Side-chain changes in a minibinder against an ArsR family transcriptional regulator

The starting design was a helical minibinder of 88 residues that sat with its first and third helices against the target, an ArsR family transcriptional regulator. None of the binders here was made or tested, so every structure and every effect on binding is a prediction.

Target sequence: MNQSFQDFETEGRRLGILRILSRRSQFTTNEYSLNDELKGAYAHHISRDKLHGDIAWLEEQGLVIAQQPRAGWIVTLTSRGADCAEGLANVPGVAKPRPGA

Starting design: MSEEEDRDLLHEFYSGVQKGLDIRKNARLLWNLLYGYYKASGNSQFVKEFLEGVQKILEKRYGKESEEVKDHKKVAKKLMKVIKKLEQ

Co-folded model of the target and the binder:
Amino acid sequence: MNQSFQDFETEGRRLGILRILSRRSQFTTNEYSLNDELKGAYAHHISRDKLHGDIAWLEEQGLVIAQQPRAGWIVTLTSRGADCAEGLANVPGVAKPRPGA
Amino acid sequence: MSEEEDRDLLHEFYSGVQKGLDIRKNARLLWNLLYGYYKASGNSQFVKEFLEGVQKILEKRYGKESEEVKDHKKVAKKLMKVIKKLEQ
Repeated sequence: MNQSFQDFETEGRRLGILRILSRRSQFTTNEYSLNDELKGAYAHHISRDKLHGDIAWLEEQGLVIAQQPRAGWIVTLTSRGADCAEGLANVPGVAKPRPGA
Repeated sequence: MSEEEDRDLLHEFYSGVQKGLDIRKNARLLWNLLYGYYKASGNSQFVKEFLEGVQKILEKRYGKESEEVKDHKKVAKKLMKVIKKLEQ
């Protein structure tokens, strides 16, 4: 199963999104705060459109719930998303975390 | 050791680099992980792109002329030479 490095980076970024949410109050934050942490703590420098694509994909998998007000998307981690962030559920397209990381 | 397990170790390493892992202290681990991945997958283009991805992170963090970037480039060139010989 030969995947591109772009797919590899996407898998890692998606895990990063889930882990950021898992550390937020009520598992919820807005897209601007999320993108700021992706840049600062995970060195992911992506466009708003690319971030929206990742959020939409994660929602399709049942890992997050996205509310899409015009002022900016609000993203909430689901219980399956929290399991995935901890490595307790395996979802193809999301990198697997190291236990305790 | 499956290709999937090697890919998981690469995710852990790359995440470490994104979070500030000391690349100079971990050059041997980088080499072993990428060489192992290449042997399992045959995917030299991935190895090249992974090395370039790490380089970009180091450049943003330390600057293009930093010792971290210079050392990484040396390791990357050596590894790609080894892989090219294996493909000939």

The two helices met around the target's F5 and F8. The binder's Y14, F46 and F50 touched both rings, its R7, L10 and H11 lay against F8, and its E49 lay against F5. Around this patch, salt bridges joined binder R7 to target E11, binder D8 to target K96, and binder E12 to target R98. Farther along, the binder's Q18, K19 and K60 met the target's stretch from Y42 to H45. Each variant was built on the best design so far, the current lead, and compared with it.

After E12Y, in the binder's first helix, the predicted affinity was higher. The glutamate had formed a salt bridge with target R98. The tyrosine gave that up, lay along the target's P97, R98 and P99, and hydrogen bonded to the backbone of P97. Elsewhere, binder N43 gained a hydrogen bond to the backbone of target Q3. A proline-rich loop probably offered more to a flat ring than to an exposed charge. This variant became the current lead.

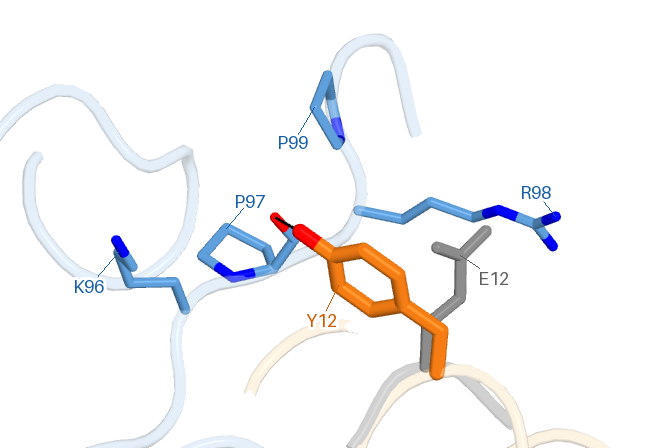
E12Y beside target K96, P97, R98 and P99, with the old side chain in gray, the new one in orange and the target's residues in blue. These views use one predicted model apiece and draw its polar contacts as dashes; the discussion ignores those that don't recur across predictions.

When F46V was introduced into the third helix, binding was predicted to weaken sharply. The phenylalanine had covered target S4, F5 and F8, and with valine the binder could not be placed reliably. A short, branched side chain probably could not reach across the two target rings. The current lead kept F46.

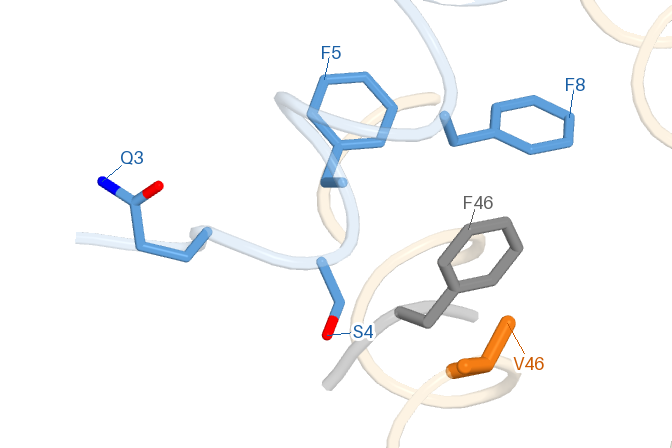
F46V with target Q3, S4, F5 and F8.

The form carrying R7Y and L10D, both in the first helix, was modelled as gripping the target far less tightly. Binder R7 had bonded to target Q3 and E11 and, like L10, had rested on target F8. No dependable arrangement remained. A carboxylate beside a nonpolar ring is costly to bury, which made L10D a plausible cause, although the pairing left the blame uncertain. The variant was set aside.

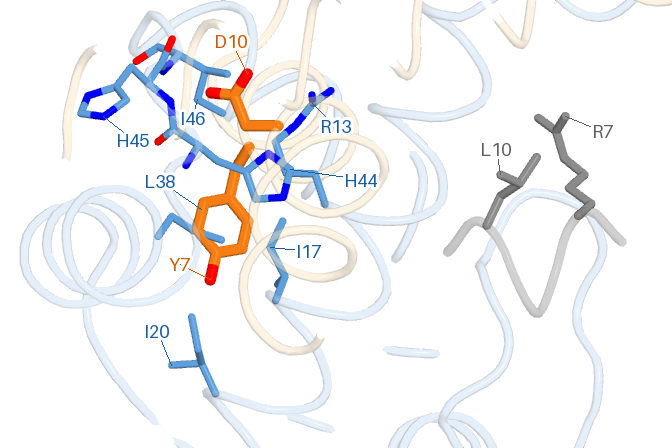
R7Y and L10D laid onto the earlier design's pose, with target R13, I17, I20, L38, H44, H45 and I46.

The computed effect of F50I, in the third helix, was strongly negative. The phenylalanine had pressed against target F5 and F8, whereas isoleucine gave no convincing complex. Being hydrophobic was evidently not enough, and a side chain that branches next to the backbone may have had the wrong shape for this spot. F50 stayed.

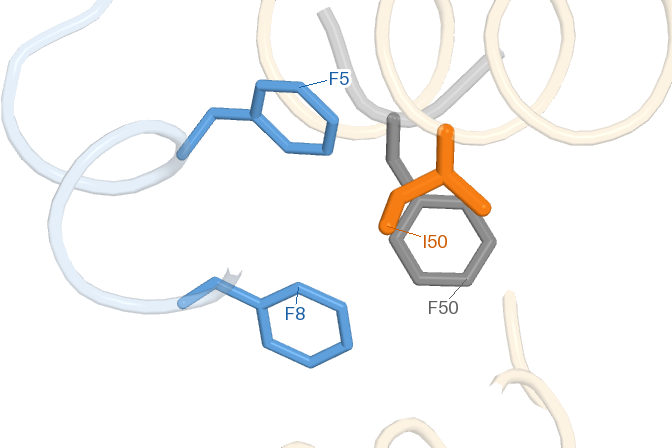
F50I beside target F5 and F8.

The variant with R7E and Q18S, both in the first helix, lost much of its predicted affinity. The arginine had paired with target E11, while the glutamine had hydrogen bonded to target H44 and the backbone of Y42. The mutated binder had no settled position. Glutamate could have repelled target E11, and serine could have been too short to reach the glutamine's partners, but their shares could not be separated. Neither was kept.

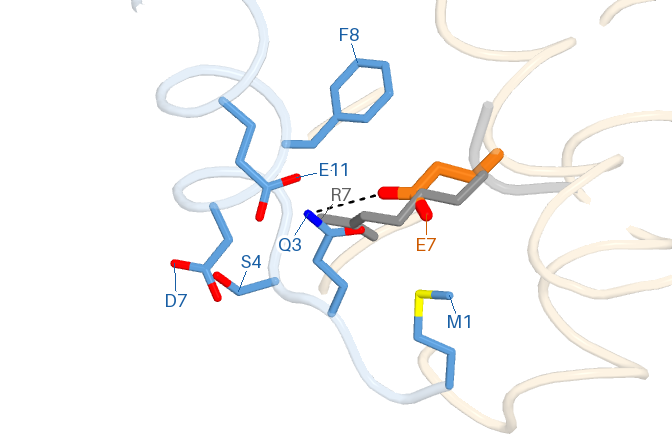
R7E with target Q3, S4, D7, F8 and E11.

After Q18F alone, the predicted affinity was lower. The glutamine's hydrogen bonds and its contact with target Y42 and A43 gave way to a ring touching only target A41. Along the same helix, binder R7 lost touch with target F8, and binder Y12 with target P97. This suggested that the glutamine's polar bonds helped hold the helix in place, and the current lead retained it.

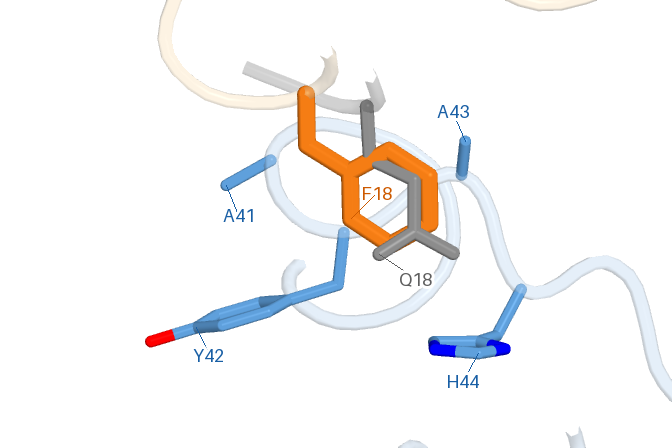
Q18F beside target A41, Y42, A43 and H44.

With D8E in the first helix and F50Y in the third, binding was expected to weaken. The glutamate preserved the salt bridge to target K96, and the tyrosine still met target F5 and F8. Binder Y12 traded target P99 for A101, and binder F46 lost target S4. These small shifts did not clearly explain the result, though a hydroxyl in a nonpolar cluster might have carried a cost. Both mutations were dropped.

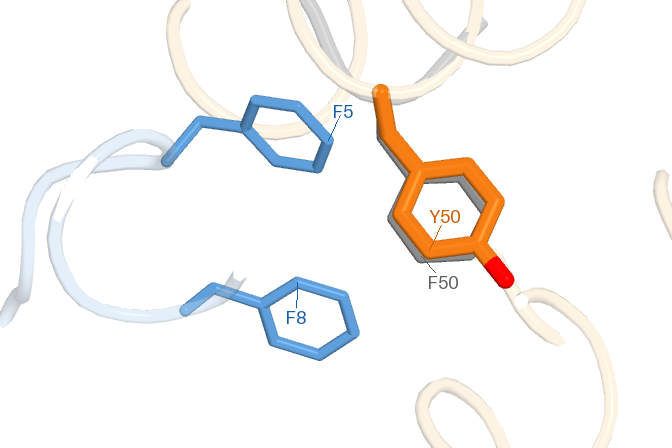
F50Y beside target F5 and F8.

The form with F46R and E49D, both in the third helix, had a much looser predicted grip. Both original residues had leaned on target F5, with the phenylalanine also reaching target S4 and F8, and the new pair gave no trustworthy placement. Losing the ring again may have been enough, especially with a charge in its place, but the shorter aspartate could have contributed. The current lead was unchanged.

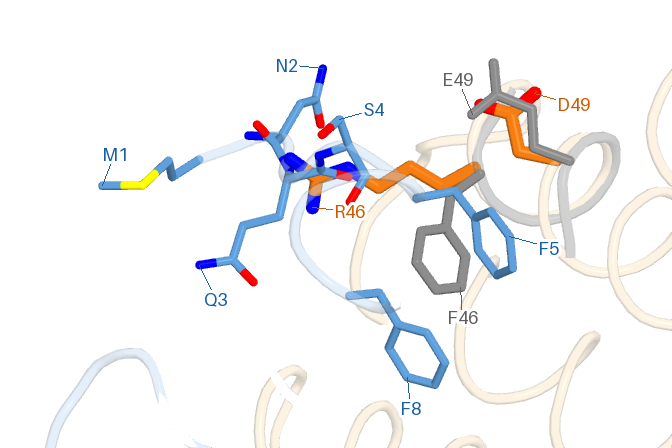
F46R and E49D laid onto the earlier design's pose, with target N2, Q3, S4, F5 and F8.

The joint effect of R7M and H11A on modelled binding was heavily negative. A turn apart on the first helix, both original residues had touched target F8 and made polar bonds to target E11, and the histidine had also reached target A95. No clear bound structure emerged. Neither replacement could offer that glutamate a polar partner, which may have mattered alongside the gap left by alanine. The pair was discarded.

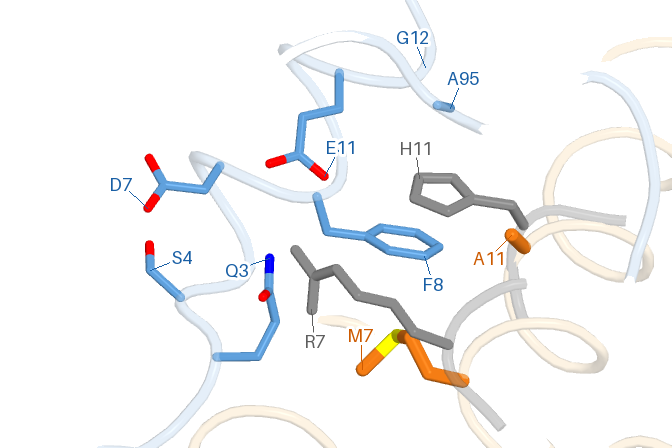
R7M and H11A with target Q3, F8, E11, G12 and A95.

The variant combining R7A and L10V suffered a large loss of predicted affinity. Both mutations shortened first-helix side chains that had lain against target F8, and the binder's position became uncertain. Too little may have been left to cover that ring, and valine also suits a helix less well than leucine. Neither mutation was assessed alone, and neither was carried forward.

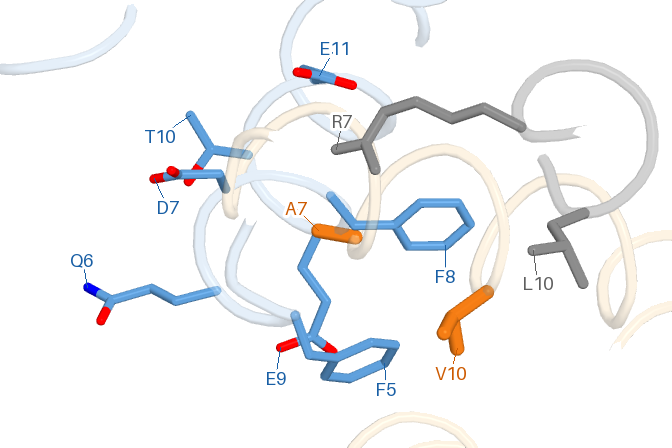
R7A and L10V laid onto the earlier design's pose, with target residues F5 through E11.

After R7F and Y14R, again in the first helix, the computed affinity was far lower. Binder Y14 had done two jobs, setting its ring against target F5 and F8 and hydrogen bonding to target E9. With it replaced and the arginine's bonds to target Q3 and E11 removed, no credible complex formed. Arginine was perhaps a poor substitute in the aromatic cluster, though R7F might have shared the blame. The current lead stood.

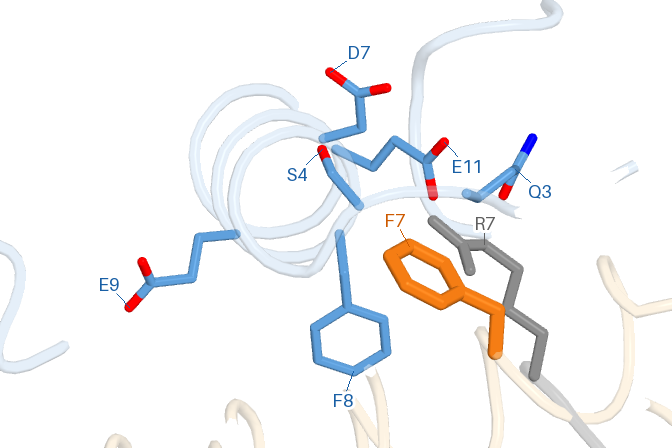
R7F laid onto the earlier design's pose, with target Q3, S4, D7, F8, E9 and E11.

When H11L was introduced by itself, predicted binding weakened greatly. The histidine had fitted among target F8, E11 and A95, hydrogen bonding to the glutamate, and leucine left the binder without a well-defined seat. Since leucine has comparable bulk, the missing hydrogen bond or flat ring was the likelier cause. The binder kept H11.

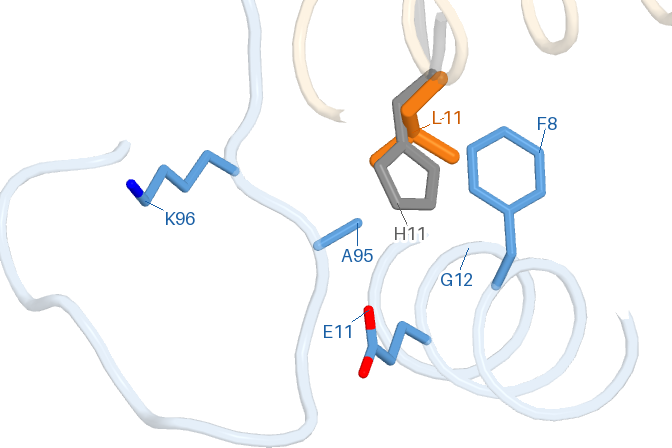
H11L among target F8, E11, G12, A95 and K96.

The form with R7H in the first helix and E49T in the third was predicted to hold the target less tightly. The histidine still touched target F8 and bonded to Q3, but made a hydrogen bond to target E11 where there had been a salt bridge. The threonine stayed against target F5. With so much preserved, the contacts gave no clear explanation, although threonine is generally a poor helix former. Neither mutation was adopted.

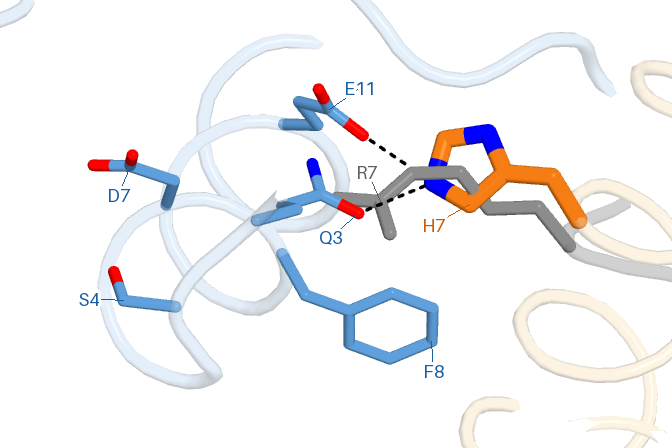
R7H with target Q3, S4, D7, F8 and E11.

The predicted effect of F50M and K60T, both in the third helix, was roughly neutral. Methionine maintained contact with target F5 and F8, while threonine only grazed target H45, where the lysine had rested. Binder Y12 lost its hold on target P97, and binder K19 came near the like charge of target R19. A flexible, unbranched methionine could apparently fill a space that isoleucine could not. With no clear gain, the current lead remained.

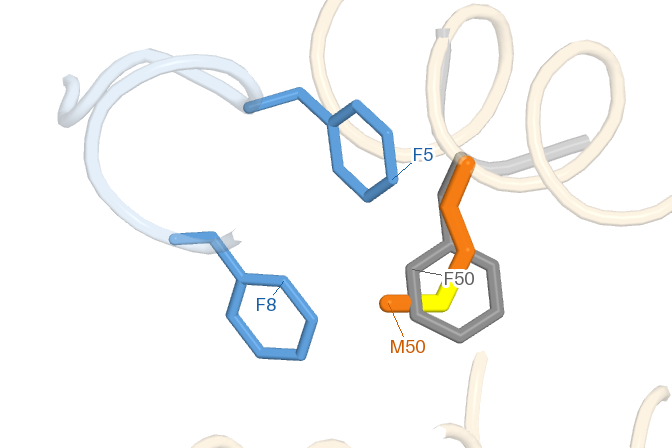
F50M beside target F5 and F8.

The variant with R7L and L9E, both in the first helix, gained predicted affinity. The leucine still lay against target Q3 and F8, without the arginine's hydrogen bond or salt bridge, so those bonds were dispensable here. Binder position 9 had no lasting contact with the target before or after. Nonpolar contact with target F8 may have helped, or the glutamate may have suited the binder's own helix. Both mutations joined E12Y in the current lead.

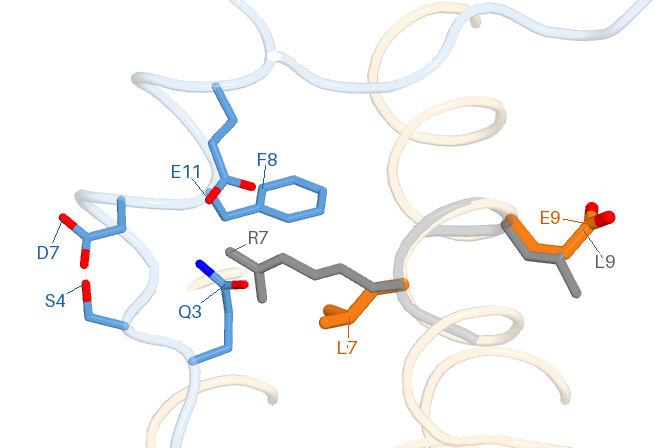
R7L and L9E with target Q3, S4, D7, F8 and E11.

After H11D in the first helix and N43L in a loop, the expected affinity was much lower. The histidine had hydrogen bonded to target E11 and the asparagine to the backbone of target Q3, and without them no reliable fit appeared. Aspartate next to the target's glutamate would probably be repelled, although the lost loop bond could also have counted. The current lead kept both original residues.

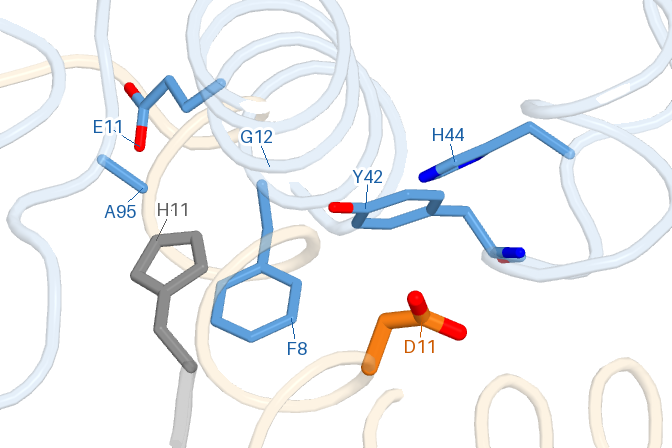
H11D laid onto the earlier design's pose, with target F8, E11, G12, Y42, H44 and A95.

With L7Y in the first helix and Y38F in the second, binding was predicted to improve. The new tyrosine kept the leucine's contacts with target Q3 and F8, and also lay against target E11 and hydrogen bonded to it. Binder position 38 made no consistent target contact in either form. A ring with a polar tip seemed well suited to position 7, though an indirect contribution from Y38F could not be excluded. The result also pointed toward L10D as the trouble in the earlier variant with this tyrosine. Both mutations were kept.

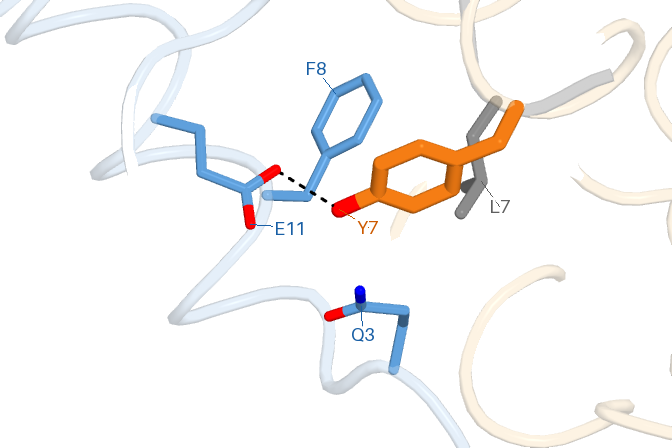
L7Y beside target Q3, F8 and E11.

That variant was the best of the series, with far stronger predicted binding than the starting design, from which it differed by R7Y, L9E, E12Y and Y38F.

Final design: MSEEEDYDELHYFYSGVQKGLDIRKNARLLWNLLYGYFKASGNSQFVKEFLEGVQKILEKRYGKESEEVKDHKKVAKKLMKVIKKLEQ

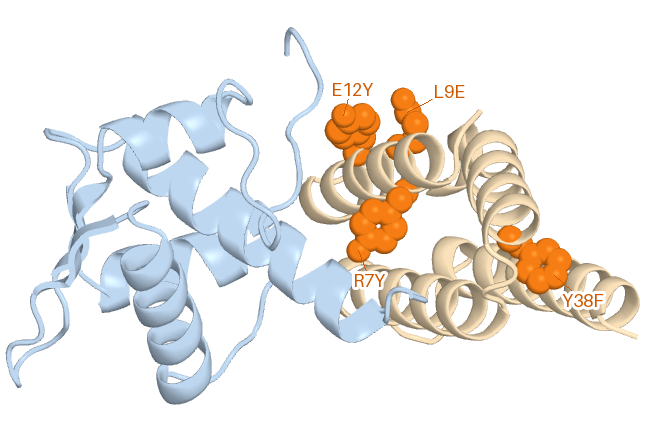
The whole final complex, with the target in pale blue, the binder in pale orange and the side chains that differ from the start as orange spheres.

Above all, the predictions favored a close nonpolar fit around the target's F5 and F8. On the binder, that meant phenylalanine at 46 and phenylalanine, or perhaps methionine, at 50. Leucine at 10 and tyrosine at 14 completed the cluster, though they were only changed alongside other residues. Around its rim, the predictions favored binder side chains that could both make close contact and hydrogen bond: histidine at 11 and tyrosine at 7 for target E11, tyrosine at 12 for the loop around target P97, and glutamine at 18 for target Y42 and H44. Salt bridges from binder positions 7 and 12 could be given up.

The predictions argued against valine at binder position 46, isoleucine at 50, and purely nonpolar replacements at 11 or 18. Less directly, through the paired mutations, they also argued against putting new charges into the aromatic cluster or acidic side chains next to the target's E11.